# Nanobody variants against ribosomal protein bS20

The target is bS20, an RNA-binding protein of the small subunit of the bacterial ribosome. The site spans the end of one helix, the C-terminal helix and the loop residues that follow each.

Target sequence: MRLVANTKSAKKRILIIRKRTMRNKAIRSAVKTAIKKFEMALKVKPAEEARELLRQAVRALDKAVTKGVIHKNTASRKKSRLTRKFNSVYKAS

Starting nanobody (VHH): QLQLVESGGGLVQAGGSMRLSCAASRNIVHLVMGWHRQAPGKQRELVAKIYGVGPVYADSVKGRFTISRDNTKNTVYLQMNSLKVEDTAVYYCAAYDFPRDRRYWGQGTQVTVSS

The two are predicted to dock like this:
């Protein structure tokens, strides 16, 4: 019967959905962590170290877009804000 | 909501020193604080800024000017040494509030360096 035949398929789909949910949560967490590390560095670290952390935050945002976790436009706004903050602290002119 | 008031400007001979002060109306710990200047007929330019422990200077003032801040007094200073006639300008205190993407300006104080 359709219900019996679909029990293995339903369990497989539940596991797939849980795996995707955990992966997406990890990606969102990685974005938040990378941004926070960059923002904390602005107060105490030299430009080169802060620039590397900015690159890491940008990479995390780009990964989140590629994996469909955040929209491309949202990532672009966040990258622009992070870049402006870096320039406001470190750019000489 | 943020008010910046400069003081300490005036007339000084070339080679002399002057210290500018900027009093802020509220806490400045989380702001990028800075000084800009505008000479007659020129665009306003960055002189110095400070966030946390790392000051940044324009090339034209490095080694001569020092920016500092006293967070307990909500005040930013610009110590100007070895002044040159080309340093003559109106000096503006600036603050950048990054979360709000807002920049605030003081009214400016005139610095005139005579030869």
């Amino acid at each position: 019967m359709r219900l019996v035949a679909n029990t293995k398929s339903a369990k497989k789909r539940i596991l797939i959905i849980r795996k995707r949910t955990m992966r997406n949560k990890a990606i969102r967490s990685a974005v938040k962590t990378a941004i926070k590390k960059f923002e904390m560095a602005l107060k105490v670290k030299p430009a080169e170290e802060a620039r590397e952390l900015l690159r890491q935050a940008v990479r995390a945002l780009d990964k989140a877009v590629t994996k469909g976790v955040i929209h491309k436009n949202t990532a672009s706004r966040k990258k622009s804000r992070l870049t402006r903050k870096f320039n406001s602290v470190y750019k000489a002119s | 909501q943020l008010q910046l008031v400069e003081s300490g400007g005036g007339l000084v001979q070339a080679g002399g020193s002057m210290r500018l002060s900027c009093a802020a109306s509220r806490n400045i710990v989380h702001l990028v604080m800075g000084w800009h200047r505008q000479a007659p007929g020129k665009q306003r330019e960055l002189v110095a800024k400070i966030y946390g422990v790392g000051p940044v200077y324009a090339d034209s003032v490095k080694g001569r000017f020092t920016i500092s801040r006293d967070n307990t007094k909500n005040t930013v200073y610009l110590q100007m040494n070895s002044l040159k006639v080309e340093d003559t300008a109106v000096y503006y205190c600036a603050a950048y509030d990054f979360p709000r993407d807002r920049r605030y300006w003081g009214q400016g104080t005139q610095v005139t360096v005579s030869s």

All structures and outcomes here are computed: statements about binding describe the quality of a predicted interface, and no experiment supports them. Numbering runs sequentially along each chain and follows no antibody scheme. Each variant is built on and compared with the parent sequence, the best design up to that point.

## The CDR contacts along the two helices

What does Val32Tyr/Phe98Asp do to the starting design?

Prediction: It ranks far lower. In the parent sequence, Val32 in CDR1 rests on target Ser88, and Phe98 in CDR3 lies against target Arg81, Arg84 and Lys85. The variant has no reliable placement, although aspartate might seem suited to that basic patch. Crowding by tyrosine or loss of the phenyl ring could be responsible.

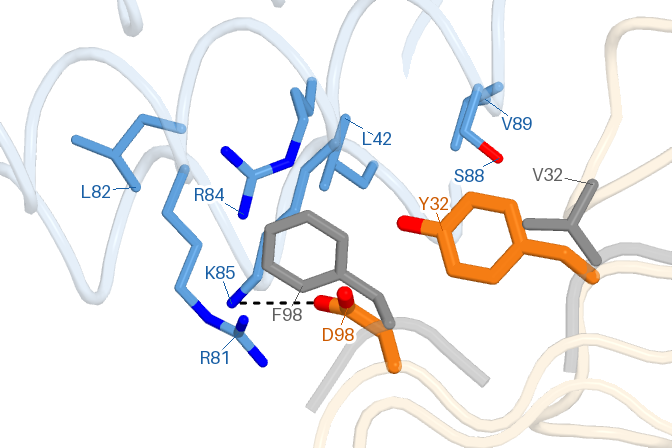
Val32Tyr/Phe98Asp, with old side chains in gray, new ones in orange and target residues, including Arg84, Lys85 and Ser88, in blue. In every panel, a dashed line is a polar contact in that particular model; the text follows the consensus of the predictions, so the two can differ.

How does Lys49Ile in CDR2 fare?

Prediction: This edit is predicted to weaken binding greatly. Binder Lys49 hydrogen-bonds to the backbone of target Asn87, Ser88 and Lys91 and leans on Ser88 and Val89. Its amine probably suits the exposed carbonyls at the helix end. Isoleucine has no such donor, and the binding mode becomes uncertain.

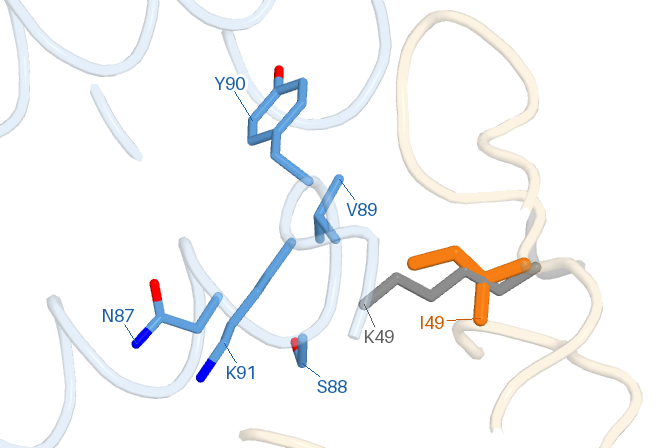
Lys49Ile overlaid on the parent pose, near target Asn87, Ser88 and Lys91.

What follows from Tyr51Asn, also in CDR2?

Prediction: Predicted affinity is lower. The ring of binder Tyr51 covers target Leu42, Lys43 and Val89, bridging both helices. Asparagine is probably too small and polar for this largely nonpolar patch, and no dependable pose emerges.

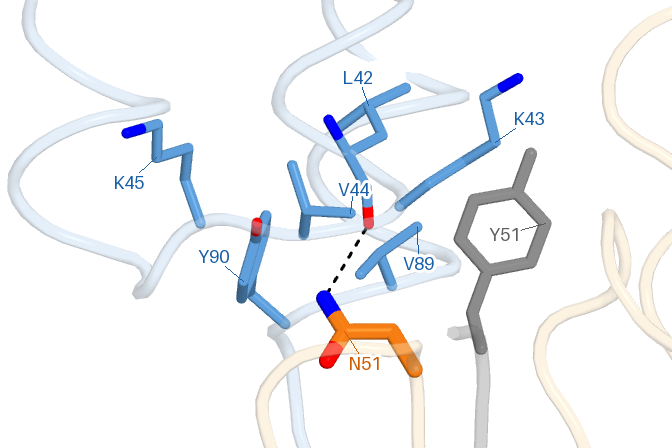
Tyr51Asn beside target Leu42, Lys43 and Val89.

What happens with Val32Glu/Asp101Glu?

Prediction: The pair ranks much lower. Before the edits, binder Val32 touches target Ser88 and Asp101 in CDR3 forms a salt bridge with target Arg84. Afterward the complex cannot be modelled with confidence. A new charge in place of valine seems more disruptive than a longer acid, but the edits are not separated.

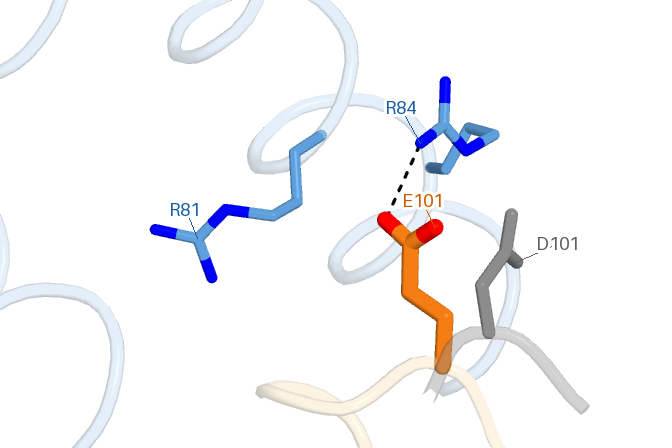
Asp101Glu with target Arg81 and Arg84.

How does Tyr51Thr compare?

Prediction: It is predicted to diminish binding. Threonine keeps a hydroxyl but probably cannot span target Leu42, Lys43 and Val89 as the ring does. The nanobody's position is left in doubt.

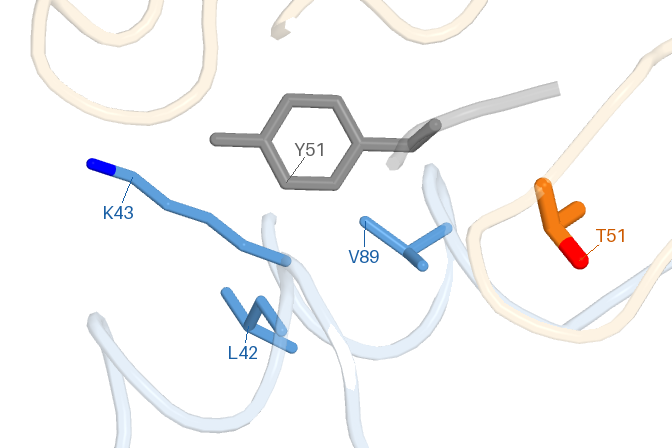
Tyr51Thr near target Leu42, Lys43 and Val89.

And Tyr51Trp?

Prediction: This variant ranks lower. Tyrosine's contacts with target Leu42, Lys43 and Val89 give way to an uncertain arrangement. Tryptophan is aromatic too, so the patch may be selective for size and shape.

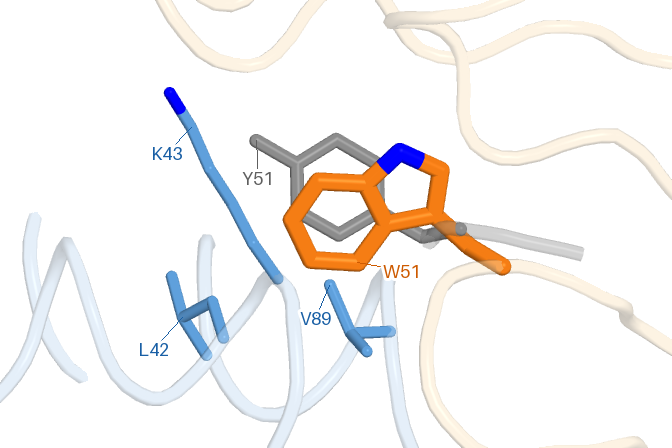
Tyr51Trp with target Leu42, Lys43 and Val89.

What is the effect of Tyr51Phe/Asp101Lys?

Prediction: Predicted affinity is far lower, with no trustworthy pose. Phenylalanine keeps the ring that meets target Leu42, Lys43 and Val89, while lysine reverses the charge paired with target Arg84. Repulsion is a plausible cause, though the missing hydroxyl may also matter.

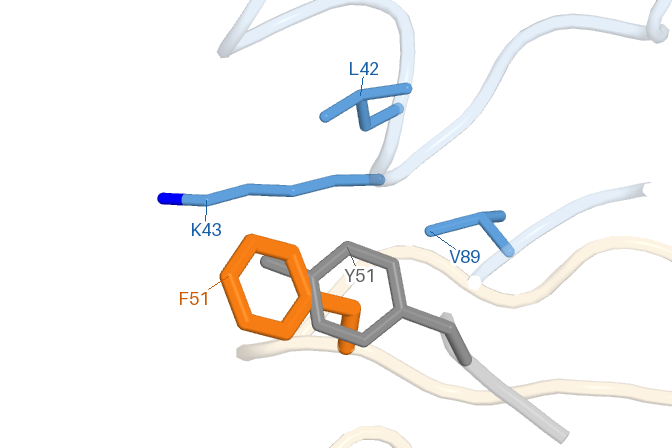
Tyr51Phe beside target Leu42, Lys43 and Val89.

Where does Phe98Ile rank?

Prediction: It ranks higher and becomes the parent sequence. Binder residue 98 keeps its contact with target Lys85 and trades Arg81 and Arg84 for Leu42. Elsewhere, binder Val53 reaches target Lys45, and binder Asp101 gains a salt bridge with target Arg81. Pairing a compact hydrophobic side chain with leucine may help, as may these neighboring adjustments.

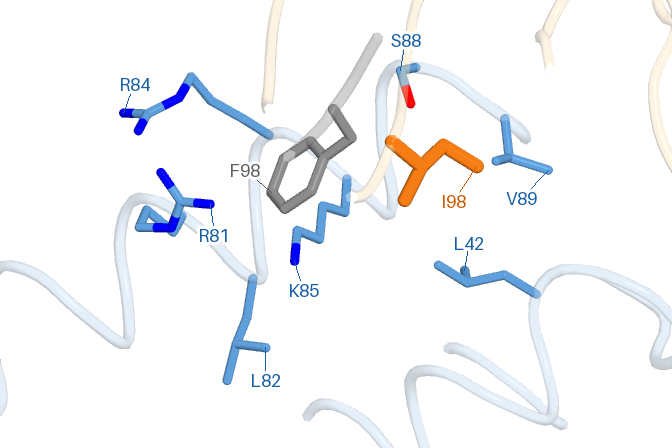
Phe98Ile among target Leu42, Arg81, Arg84 and Lys85.

## CDR2 and the helix ends

With Ile98 in place, what does Lys49Tyr/Tyr51Arg do?

Prediction: It is predicted to weaken binding sharply. The binder gives up both the amine that bonds to the target's C-terminal backbone and the ring over target Leu42 and Val89. No convincing pose remains, suggesting that a cation and an aromatic ring cannot simply trade places.

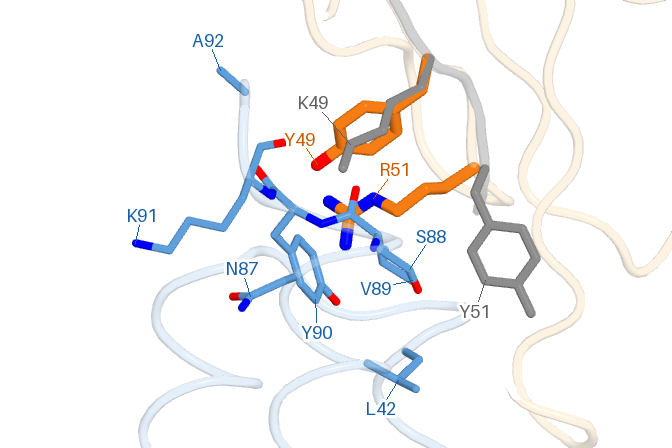
Lys49Tyr/Tyr51Arg overlaid on the parent pose, with target Leu42, Ser88 and Val89.

What about Lys49Met?

Prediction: Predicted affinity is much lower. Methionine is long and flexible like lysine, but its side chain cannot donate hydrogen bonds to the backbone of target Asn87, Ser88 and Lys91. The placement becomes unreliable, which points to the charged amine as the important feature.

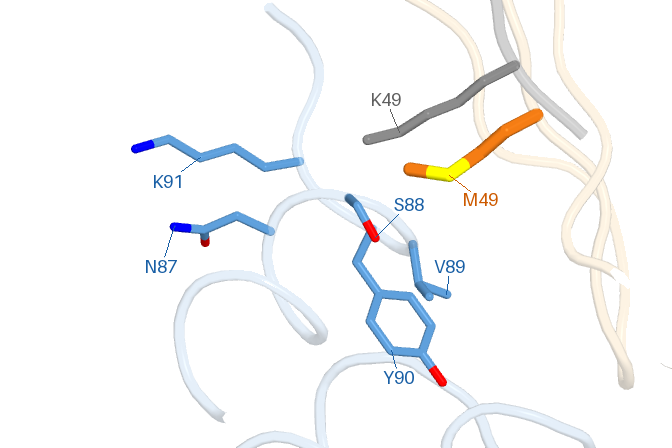
Lys49Met near target Asn87, Ser88 and Lys91.

How does Gly52Gln affect the design?

Prediction: The variant ranks lower. Binder residue 52 only grazes target Lys43 before and after, so the contacts do not explain the result. The loop may benefit from glycine's backbone freedom.

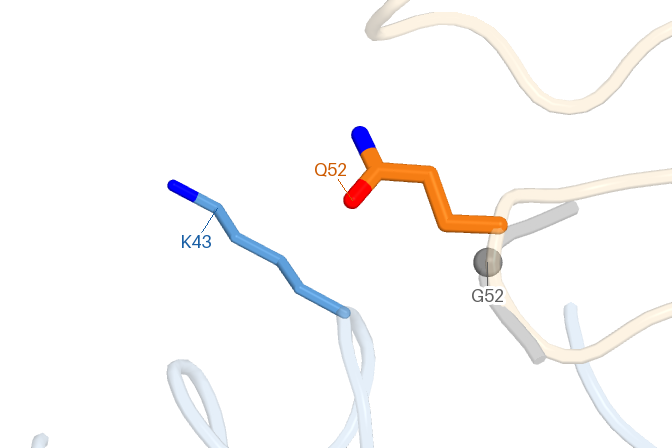
Gly52Gln next to target Lys43.

How does Gly54Asn affect it?

Prediction: This edit is predicted to strengthen binding and is carried forward with Ile98. Binder Gly54 has no lasting contact, whereas asparagine hydrogen-bonds to the backbone of target Leu42 and Lys45, and both bonds to and rests against target Tyr90. An amide can donate and accept hydrogen bonds, which probably lets it link the two helix ends.

Target Lys43 also gains a hydrogen bond from binder His30 and a backbone pairing with binder Val53, the latter seen in the starting design too. In exchange, binder Lys49, Val53 and Ile98 lose their packing against target Ser88, Lys45 and Leu42, respectively.

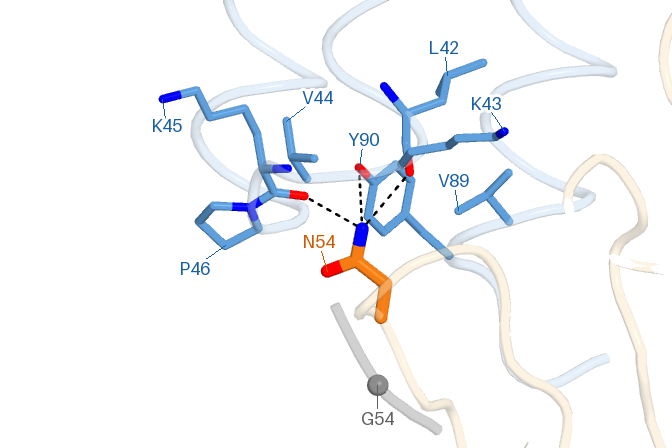
Gly54Asn with target Leu42, Lys45 and Tyr90.

What comes of Val32Ser/Asn54Tyr?

Prediction: The pair ranks far lower. Binder Tyr54 bonds to the backbone of target Val44 and lies along Val44, Lys45 and Pro46, but asparagine's hydrogen bonds vanish and binder Val53 slips off target Val44. Binder residue 32 only brushes the target either way. Losing the amide's network is the likelier cause, though serine may contribute.

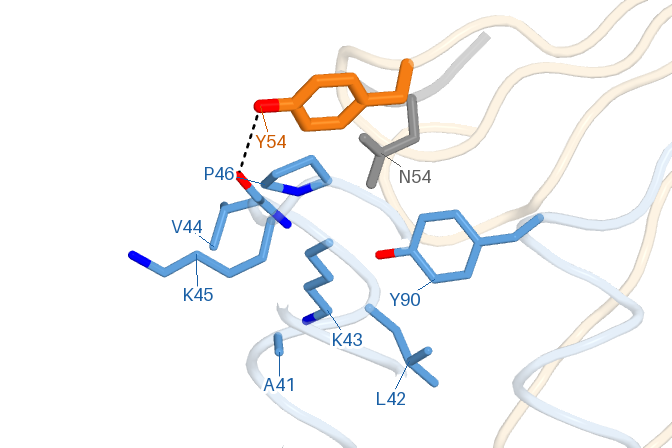
Asn54Tyr among target Val44, Lys45, Pro46 and Tyr90.

What does Tyr51Trp do in a parent sequence carrying Asn54 and Ile98?

Prediction: It is predicted to diminish binding greatly. Tyrosine still covers target Leu42, Lys43 and Val89 in the parent sequence, and tryptophan again yields no credible pose. The intervening edits apparently make no room for the larger ring.

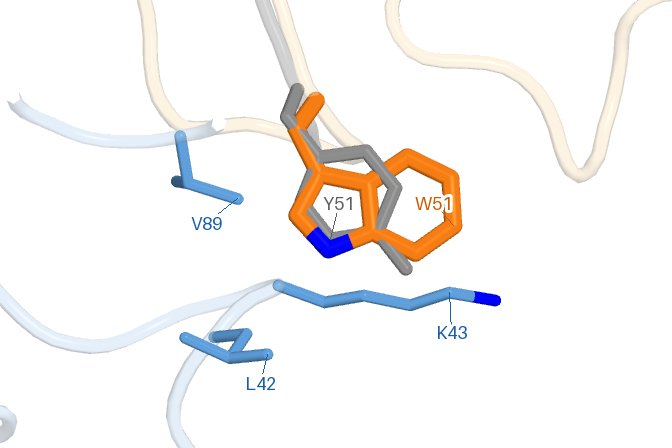
Tyr51Trp near target Leu42, Lys43 and Val89.

## CDR1 and CDR3 at the flanks

How does His30Gln/Asp101Trp fare?

Prediction: Predicted affinity is lower. Binder His30 hydrogen-bonds to target Lys43, while glutamine finds no stable partner. Binder Asp101 by now only skims target Arg84, and tryptophan lies against Arg84 and Lys85. The nanobody also adopts a different pose, so the added contact need not mean a better fit, and neither edit can be blamed alone.

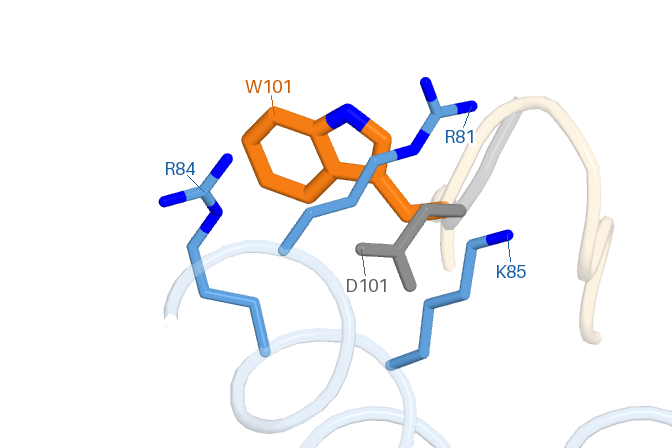
Asp101Trp near target Arg81, Arg84 and Lys85, with the parent binder overlaid on the variant's pose.

What is the outcome of Val32Leu/Ile98Phe?

Prediction: The pair is predicted to boost binding, and both edits enter the parent sequence. Binder Leu32 settles against target Ser88, which valine only brushes. Binder Phe98 covers target Ser88 and Val89 as well as Lys85, isoleucine's partner. Meanwhile, binder Lys49 loses its bond to target Asn87, and binder Tyr96 leaves target Ser88.

The two larger hydrophobic side chains may fill the space along the helix together. Phenylalanine ranks below isoleucine in the starting background, so its value may depend on its neighbors, or leucine may supply the gain.

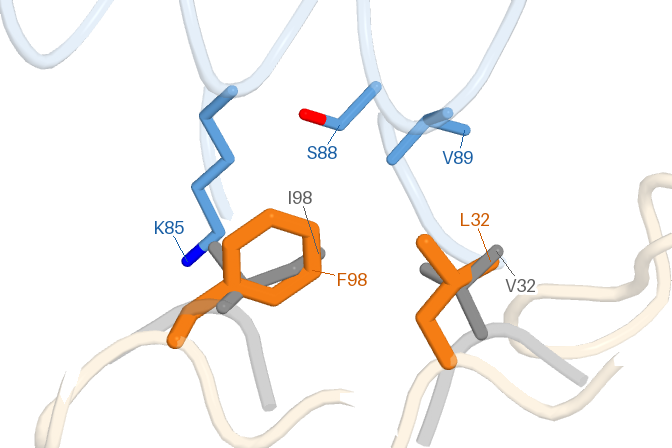
Val32Leu/Ile98Phe with target Lys85, Ser88 and Val89.

## Around target Ser88 and Lys43

What does Lys49Leu do here?

Prediction: It ranks much lower. Binder Lys49 still bonds to the backbone of target Ser88 and Lys91, and with leucine the docking becomes uncertain. As with isoleucine and methionine, a nonpolar side chain appears unable to replace the amine.

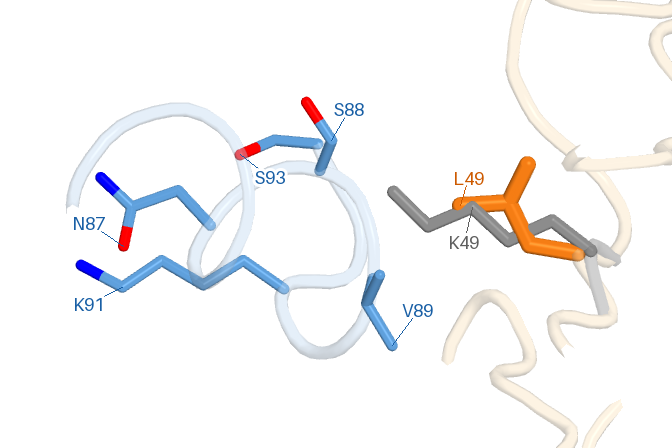
Lys49Leu overlaid on the parent pose, near target Ser88 and Lys91.

How does Tyr51Phe/Gly52Thr compare?

Prediction: Predicted affinity is far lower. Binder Phe51 keeps tyrosine's contacts with target Leu42, Lys43 and Val89. Binder Thr52 presses on target Lys43, which glycine scarcely meets, and bonds to its backbone. However, binder His30 and Val53 lose their hydrogen bonds to target Lys43, as does binder Asn54 to target Leu42. Threonine may distort the loop, though a role for the lost tyrosine hydroxyl cannot be excluded.

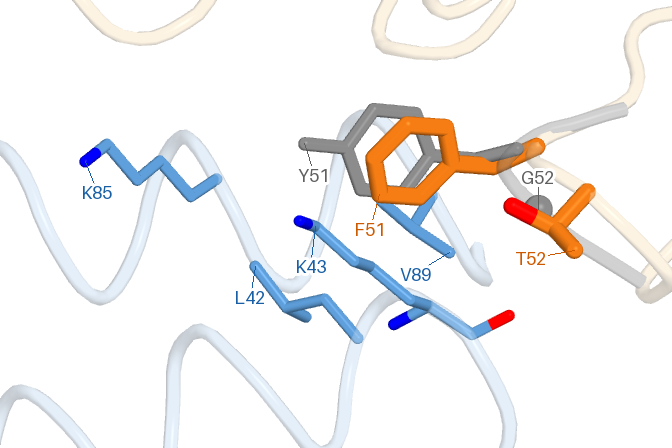
Tyr51Phe/Gly52Thr beside target Leu42, Lys43 and Val89.

What happens with Val29Gln/Gly52Gln?

Prediction: The pair is predicted to weaken binding. Binder residue 29 in CDR1 loses its faint touch on target Lys43, while residue 52 makes fuller contact there. Binder His30 loses its bond to that lysine, and binder Asn54 no longer rests on target Tyr90. Gly52Gln ranks lower alone in an earlier background, so it may account for the drop.

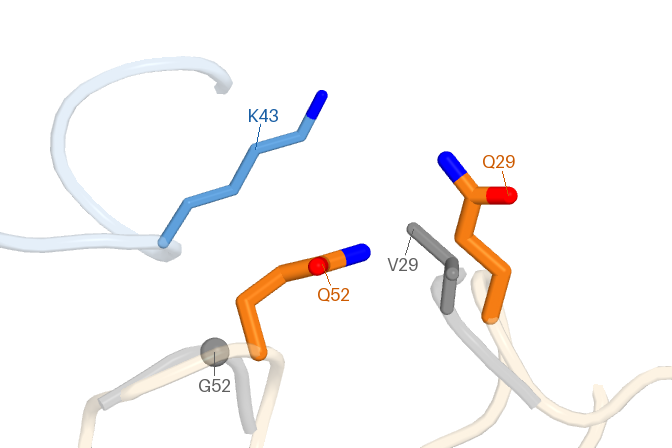
Val29Gln/Gly52Gln around target Lys43.

## The whole interface

The best design overall comes from the Val32Leu/Ile98Phe variant. It differs from the start by Val32Leu/Gly54Asn, since position 98 is back to phenylalanine. It ranks far higher than the start, and its predicted interface is moderately confident.

Final sequence: QLQLVESGGGLVQAGGSMRLSCAASRNIVHLLMGWHRQAPGKQRELVAKIYGVNPVYADSVKGRFTISRDNTKNTVYLQMNSLKVEDTAVYYCAAYDFPRDRRYWGQGTQVTVSS

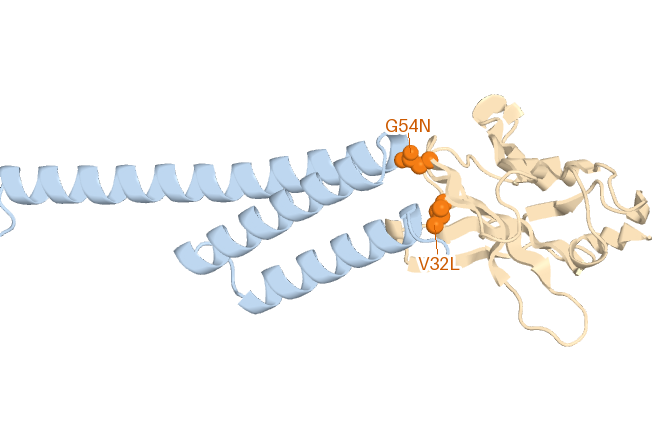
The final complex, with the target in pale blue, the binder in pale orange and side chains that differ from the start as orange spheres.

What does this target want from a binder?

The predictions favor a CDR2 that supplies hydrogen bonds at the helix ends and covers the surface between them. Binder Lys49 offers an amine to the backbone of target Ser88 and Lys91, and binder Asn54 offers an amide to target Leu42, Lys45 and Tyr90. Binder Tyr51 lays its ring over target Leu42, Lys43 and Val89. Glycine is preferred at binder position 52, next to the backbone bond between binder Val53 and target Lys43.

Around this core, they favor hydrophobic side chains, with binder Leu32 on target Ser88 and binder Phe98 across target Lys85, Ser88 and Val89. Binder His30 adds a hydrogen bond to target Lys43. Binder Leu46 and Val56 meet target Ala92, though no variant tests them.

The predictions disfavor nonpolar replacements for binder Lys49, small polar residues or tryptophan at 51, and added bulk at 52. Tyrosine, glutamate or serine at 32, tyrosine at 54, aspartate at 98 and replacements for Asp101 also appear in lower-ranking variants, but only alongside other edits, so those cautions are less certain. New contacts tend to accompany a lower rank when existing hydrogen bonds to target Leu42 or Lys43 are lost.